# Mutational analysis of a minibinder against the adhesin SfaS

Target, the S-fimbrial adhesin protein SfaS of Escherichia coli: VDTTITVTGNVLQRTCNVPGNVDVSLGNLYVSDFPNAGSGSPWVNFDLSLTGCQNMNTVRATFSGTADGQTYYANTGNAGGIKIEIQDRDGSNASYHNGMFKTLNVQNNNATFNLKARAVSKGQVTPGNISSVITVTYTYA

Starting binder, 64 residues: MSEELYELDEAFFSFQMFLMKEIDRLHASGAISDEQAKELRRKKRRSSIIFYGKLSELEKEENQ

Backbone model:
């Protein structure tokens, strides 16, 4: 007569379906739109929508990229005198510059970060393109 | 967001991560029942809702 040992368990994953590349176009802007240092382009709204979140109640999004000063991202395009700003669109206008984060509760297996971006003048804007890459890293709890 | 609010958020989130891992460990080891684990996770979620709700209010007041 044999002894049988049965081992069981579950392997689970904590993850969301995250957006891949999110393209935010500031459109065509003109040097005359930036008369002074600190002048900003119109804000462009965008969202980071996480879906299918499993086995968590909270998500933190951490932003990283090449800084330009304290609260801006560098333009790696050819336009001169331009830096990039990303803010919270949920009423706080919090800055999401390099190293900053936002935390949301997961509701109905979803979490959506409502954001906005614009270009800001450093004082002497010259023609060219605007490009800035921001990486968003998610942590679950 | 002020440094103070960021520090509160970071501290609270770190504790949420600790709770998540500890509840999982206790549950997997059999130290707590399925029902106990469910209740702990419910309380963890409720505390997060309250905390981040209040944090959002404070953040908006700072930015007017």
């Amino acid at each position: 007569v044999d002894t049988t040992i049965t081992v069981t368990g579950n392997v689970l994953q904590r993850t969301c379906n995250v957006p891949g590349n999110v393209d935010v176009s500031l459109g065509n802007l003109y040097v005359s739109d930036f008369p002074n240092a600190g002048s900003g382009s119109p804000w462009v709204n965008f969202d980071l929508s996480l879906t299918g979140c499993q086995n968590m109640n909270t998500v933190r999004a951490t932003f990283s990229g090449t800084a330009d000063g304290q609260t801006y991202y560098a333009n790696t395009g050819n336009a001169g005198g331009i830096k990039i700003e990303i803010q919270d669109r949920d009423g706080s206008n919090a800055s999401y510059h390099n190293g900053m984060f936002k935390t949301l509760n997961v509701q109905n297996n979803n979490a959506t970060f409502n954001l906005k971006a614009r270009a800001v003048s450093k004082g002497q804007v010259t023609p060219g393109n605007i490009s800035s890459v921001i990486t968003v890293t998610y942590t679950y709890a | 967001m002020s440094e103070e609010l960021y520090e509160l958020d970071e501290a609270f989130f770190s504790f949420q991560m600790f709770l998540m891992k500890e509840i999982d460990r206790l549950h997997a080891s059999g130290a707590i029942s399925d029902e106990q684990a469910k209740e702990l996770r419910r309380k963890k979620r409720r505390s997060s809702i309250i905390f981040y709700g209040k944090l959002s209010e404070l953040e908006k007041e700072e930015n007017q």

The site on SfaS consists of a strand surface (N57 to R60, M100 to N105 and T139 to A141), with loops contributing R14 and the stretch from D90 to Y96. Binder helix 1 lays Y6, F13, M17 and M20 along the strands. Helix 2 runs past target N57 and N105 to the D90 loop.

All structures and binding outcomes here are in silico predictions, and none is measured. Each mutant is built from and compared with the parent sequence, meaning the best design so far.

## The strand surface

Judged against the parent sequence, the Y6F/Q16S/K44N mutant has a far looser predicted hold on the target. In the parent, Y6 rests against target M100 and F101, Q16 and K44 hydrogen-bond to target N57, and K44 also bonds to the backbone of target A141. Shorter side chains at 16 and 44 may fall short of these partners, but the mutant cannot be placed reliably on the target, and it is discarded.

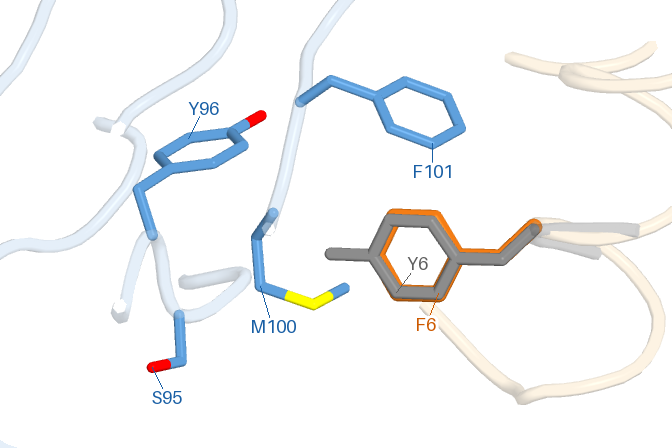
Y6F beside target S95, Y96, M100 and F101, with the old side chain in gray, the new one in orange and target residues in blue. Each close-up shows one of several predicted models, with close polar atoms joined by dashes; the text follows the consensus of the predictions, so the two can differ.

The binder with M17H is predicted to be comparable to the parent sequence, which is retained. Methionine lies against target T139 and A141, whereas histidine only grazes them, and binder M20 gains contact with target Y140. Close packing at position 17 appears dispensable, or else M20 compensates.

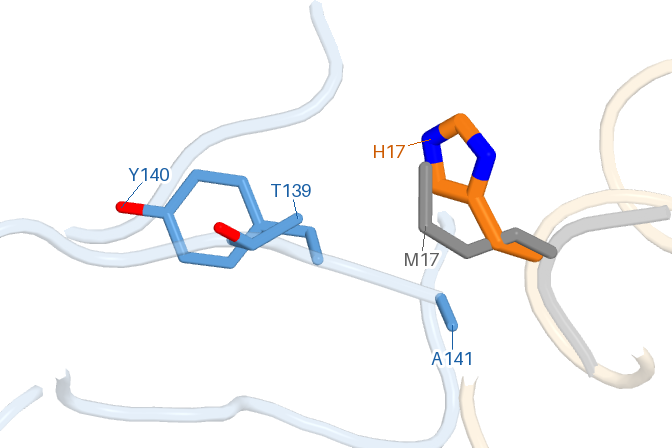
M17H near target T139, Y140 and A141.

What Y6M/K44N/S48T/Y52S does is reduce predicted binding sharply, so the parent stands. Besides altering Y6 and K44, it replaces S48, which hydrogen-bonds to target T58 and N105, and Y52, whose ring covers target T58 and T103. Serine probably cannot fill the space of that ring, although no dependable docking emerges to show the new contacts.

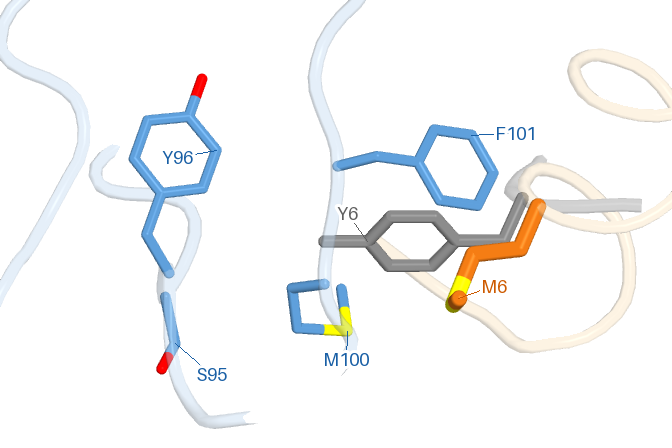
Y6M near target S95, Y96, M100 and F101.

The binder is next modified through Y6E/K44Q/Y52L, and its predicted affinity falls steeply. The mutations remove both tyrosine rings from the strand surface, along with the lysine that links target N57 and A141. The mutant has no well-defined binding mode and is dropped, with the share of each mutation unresolved.

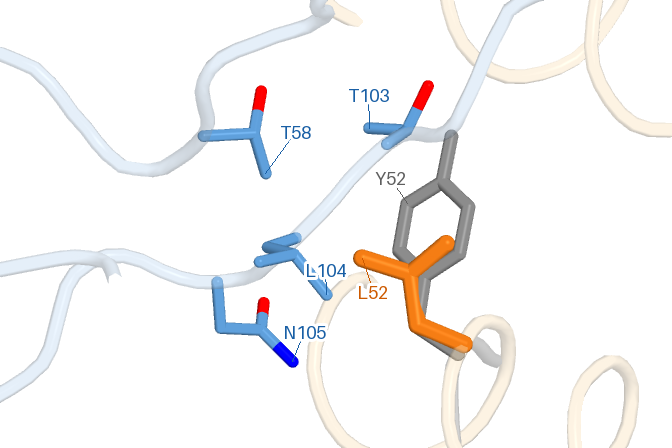
Y52L near target T58, T103, L104 and N105.

## The loops and the helix 1 face

In the modelled complex, the E59S mutant binds more favorably than the parent sequence. Glutamate touches target S92 but holds its negative charge close to target D88. Serine hardly reaches S92, so the gain probably comes from relief of charge repulsion. Nearby, binder N63 shifts its hydrogen bond from the backbone of target S92 to that of G91. E59S is carried forward.

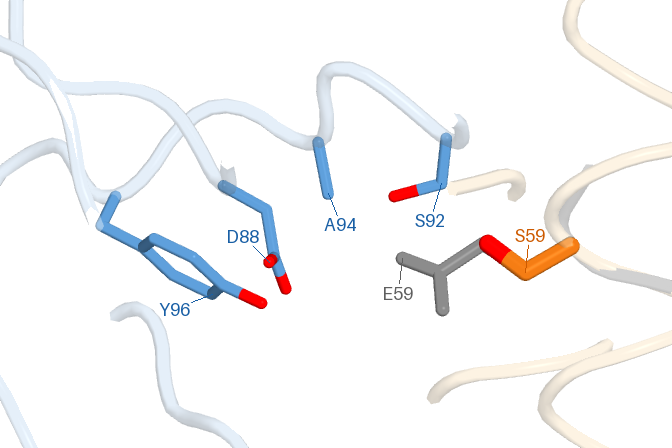
E59S near target D88, S92, A94 and Y96.

For F13E/Q16S/M17T, binding is expected to fall far below that of the parent, which is kept. F13 occupies the middle of the interface, against target T58, R60, T103, T139 and A141. Burying a carboxylate there is likely to be costly, but the residues meeting target N57 and T139 at positions 16 and 17 also change, and the bound position is uncertain.

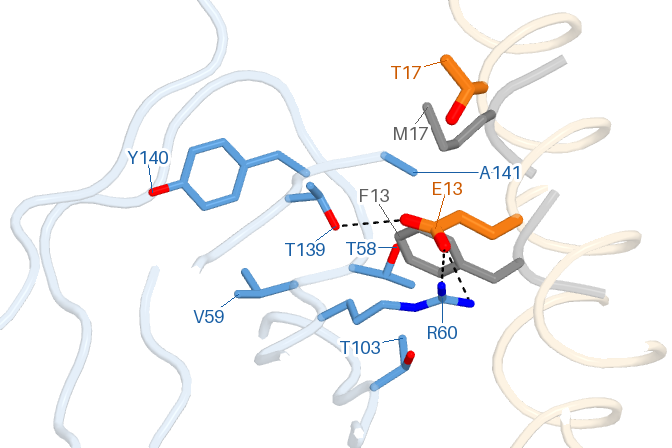
F13E and M17T near target T58, R60, T103, T139 and A141.

Compared with the parent sequence, the Y6E/M20R/K60E mutant has a much looser predicted grip and is set aside. E6 largely withdraws from target M100 and F101, and E60 lacks the lysine's hydrogen bond to the backbone of target D90. R20 preserves packing and bonds to the backbone of target Y140, but puts a positive charge beside target R14. Repulsion and lost contacts plausibly outweigh the gains, which include a salt bridge from binder D9 to target R60.

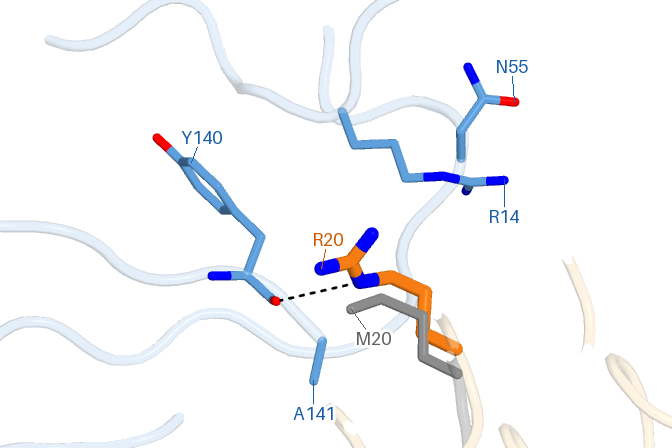
M20R near target R14, N55, Y140 and A141.

## The strand from M100 to N105

The binder with R45S/I49H/Y52N/S59Y is predicted to be weaker than the parent sequence and is not kept. H49, through its backbone, and N52 form hydrogen bonds with target N105. However, the ring over target T58 and T103 is gone, as is the bond from R45 to the backbone of target V106. Y59 only brushes target S92, as serine does. The added polar contacts apparently fail to repay the losses.

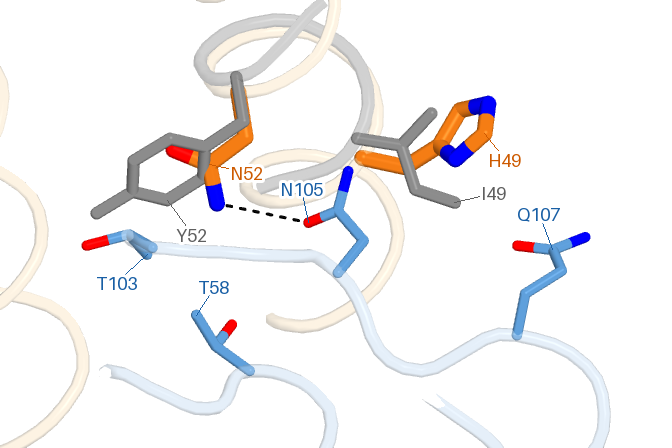
Y52N and I49H near target T58, T103, N105 and Q107.

The effect of Y6M/D9E/Y52F/S59E is to reduce predicted binding, leaving the parent in place. M6 and F52 keep the packing partners of the tyrosines, and E9 adds a salt bridge to target R60. The restored E59, however, lies near target D90. It is the likeliest cause, since removing this glutamate alone is favorable.

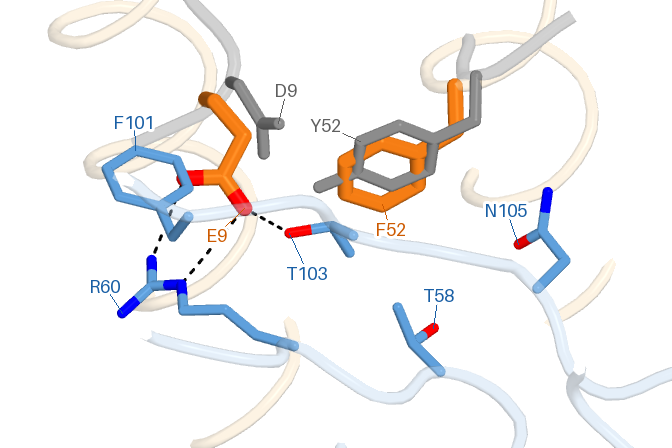
Y52F and D9E near target T58, R60, F101, T103 and N105.

When the binder is modified through M20P/R45N/Y52S, its computed affinity drops greatly. In the parent, M20 sits against target R14 and A141, R45 reaches target N57 and V106, and Y52 covers target T58, T103 and N105. Proline may distort helix 1 while the smaller residues strip contacts from helix 2. No trustworthy complex results, and the mutant is discarded.

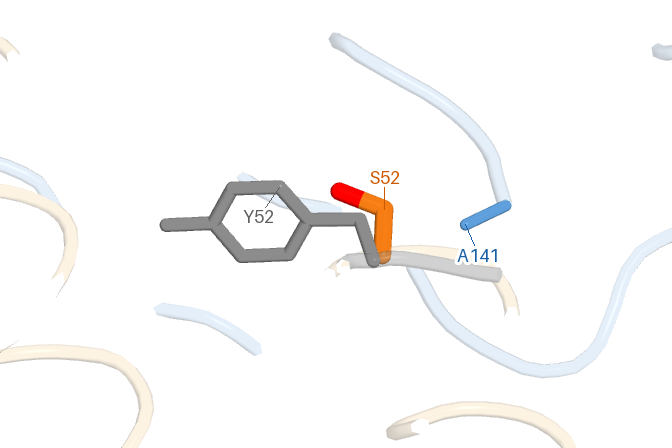
Y52S with target A141, the old binder superimposed on the new pose.

In the computed complex, the Y6R/R45K/S48A/K54R mutant binds more favorably than the parent sequence and replaces it. R6 stays against target M100 and adds hydrogen bonds to the backbone of target S95 and F101. Arginine suits such a spot, with a long stem for packing and a tip that donates to carbonyls. K45 still touches target N57 but loses the bond to V106, A48 keeps only its backbone bond to target N105, and position 54 makes no lasting contact. R6 is a plausible source of the gain, though no mutant isolates it.

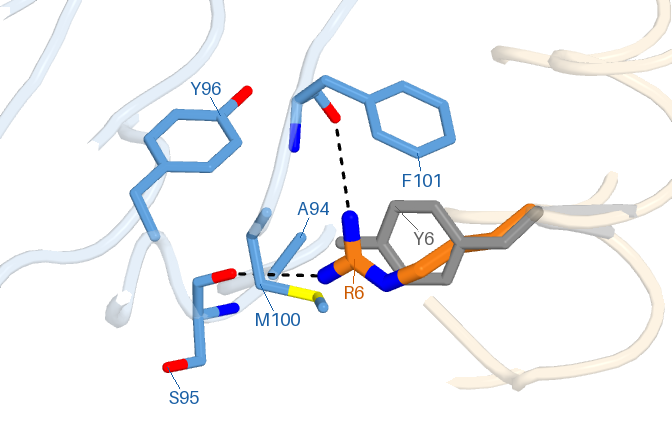
Y6R near target A94, S95, Y96, M100 and F101.

## The N57 region and the periphery

For Q16N/E39A/S56D/S59D, the model expects binding to fall, and the parent is retained. N16 exchanges the hydrogen bond to target N57 for one to T58, while binder M17 loses its packing and R6 its bond to target F101. D59 bonds to target S92, but D56 brings negative charge close to target D90, which may again be repulsive. Position 39 has no stable contact with the target.

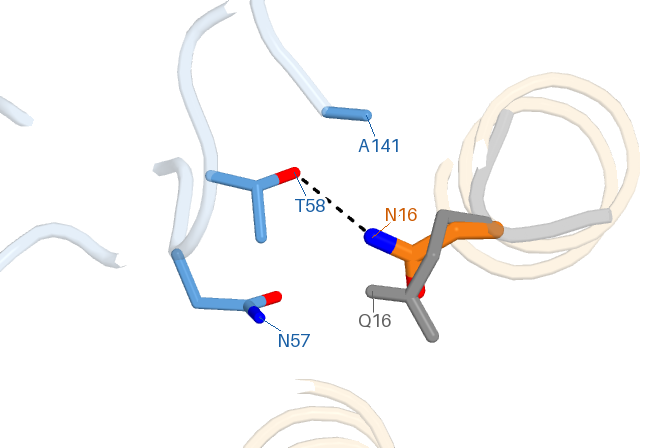
Q16N near target N57, T58 and A141.

Judged against the parent sequence, the predicted hold of the A48S/Y52F/S59A mutant is neither firmer nor looser, and it is not adopted. S48 regains hydrogen bonds to target T58 and N105, F52 covers target T58 and T103 as tyrosine does, and A59 remains at the fringe of target S92. Unless their effects cancel, the hydroxyl groups at these positions seem to matter little.

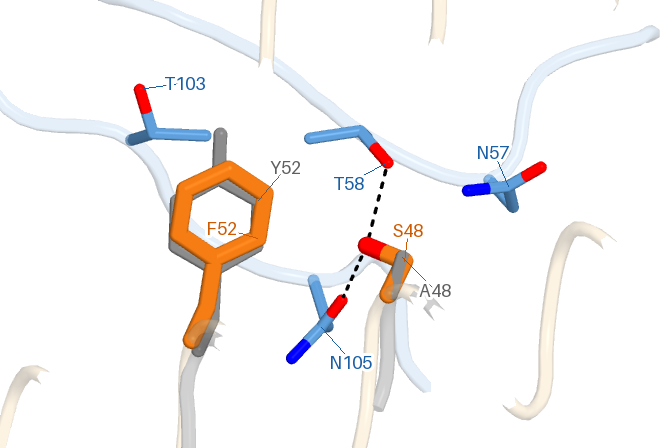
Y52F and A48S near target N57, T58, T103 and N105.

The binder with K43I is predicted to be on a par with the parent sequence, so K43 stays. Neither side chain engages the target persistently, which fits the outcome. Elsewhere, binder K60 and N63 gain contact with target G91, while M17 loses contact with target T139.

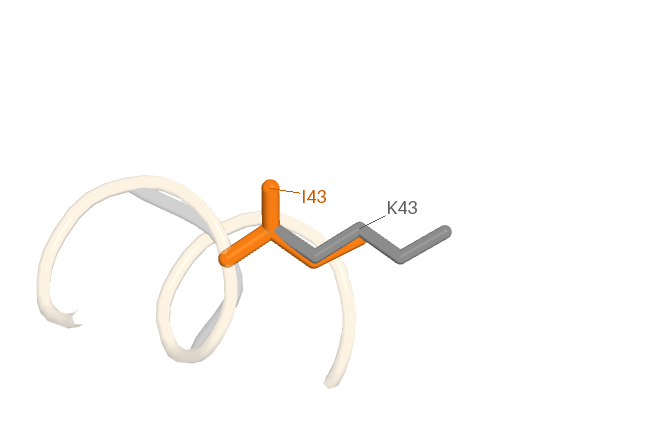
K43I, with no target residue near enough to be drawn.

What R6V/D9T/Q16F/K44V does is cut predicted binding severely, and the mutant is dropped. In the parent, R6 hydrogen-bonds to the target backbone, D9 to target T103, and Q16 and K44 to target N57. Valine and phenylalanine side chains cannot make such bonds, which may explain why no reliable docking is found.

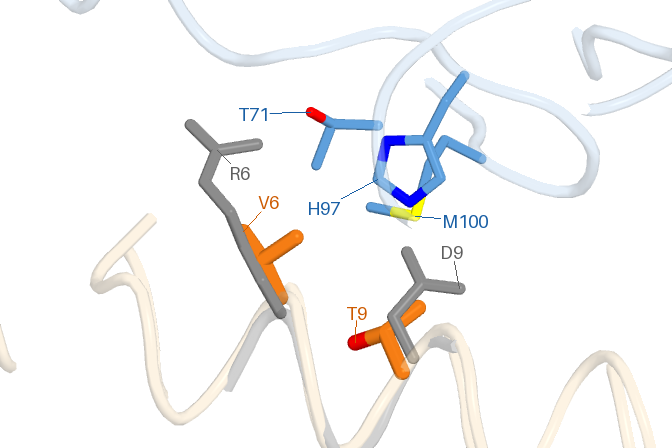
R6V and D9T with target T71, H97 and M100, the old binder superimposed on the new pose.

The binder is modified through K21R/D34E/S59A, and its predicted affinity rises slightly. Positions 21 and 34 have no lasting target contact, and A59, like serine, only skims target S92. Binder K60 gains packing against target G91, but the contacts do not clearly explain this small improvement. All three mutations are kept.

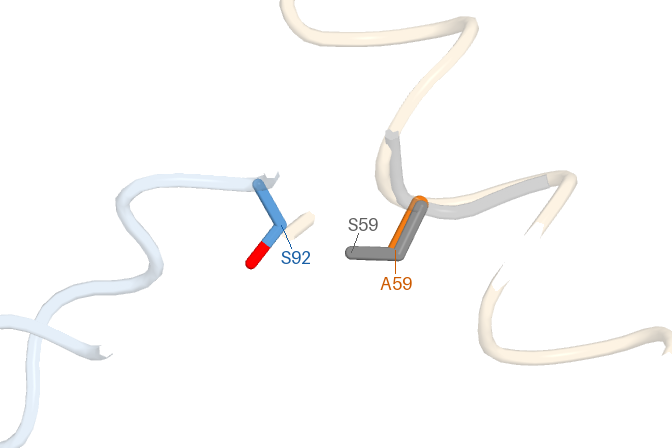
S59A near target S92.

## The whole interface

The best design carries Y6R, K21R, D34E, R45K, S48A, K54R and E59A relative to the start. It is predicted to bind far better than the starting binder, through a confidently modelled interface.

Final sequence: MSEELRELDEAFFSFQMFLMREIDRLHASGAISEEQAKELRRKKKRSAIIFYGRLSELAKEENQ

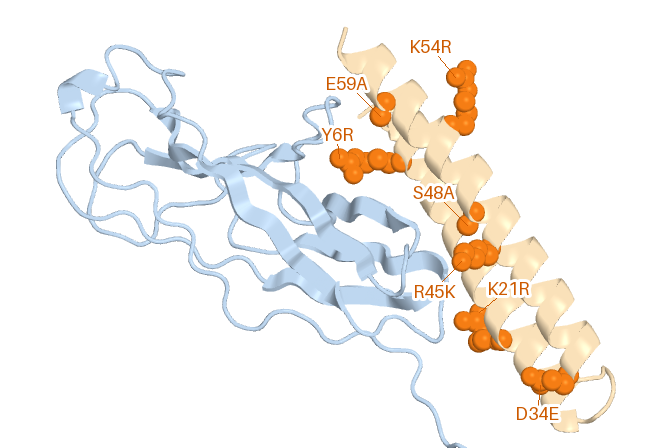
The final complex, with the target in pale blue, the binder in pale orange and side chains that differ from the start as orange spheres.

The predictions favor a binder that covers the SfaS strands with aromatic rings at positions 13 and 52, supported by methionine at 20. Phenylalanine appears able to replace tyrosine at 52, and position 17 tolerates histidine. Around this center they favor hydrogen-bonding side chains: arginine at 6 for the backbone of target S95 and F101, aspartate at 9 for target T103, and glutamine at 16 and lysine at 44 for target N57. Binder D24 forms a salt bridge with target R14 but is never varied. Most of these preferences are inferred from combined mutations.

The most direct evidence is at position 59, where a small neutral residue is favored over glutamate. The predictions argue against acidic side chains facing target D88 and D90 and, less directly, against arginine or proline at 20, loss of the ring at 13 or 52, and replacement of K44, since every mutant lacking that lysine is predicted to bind far worse.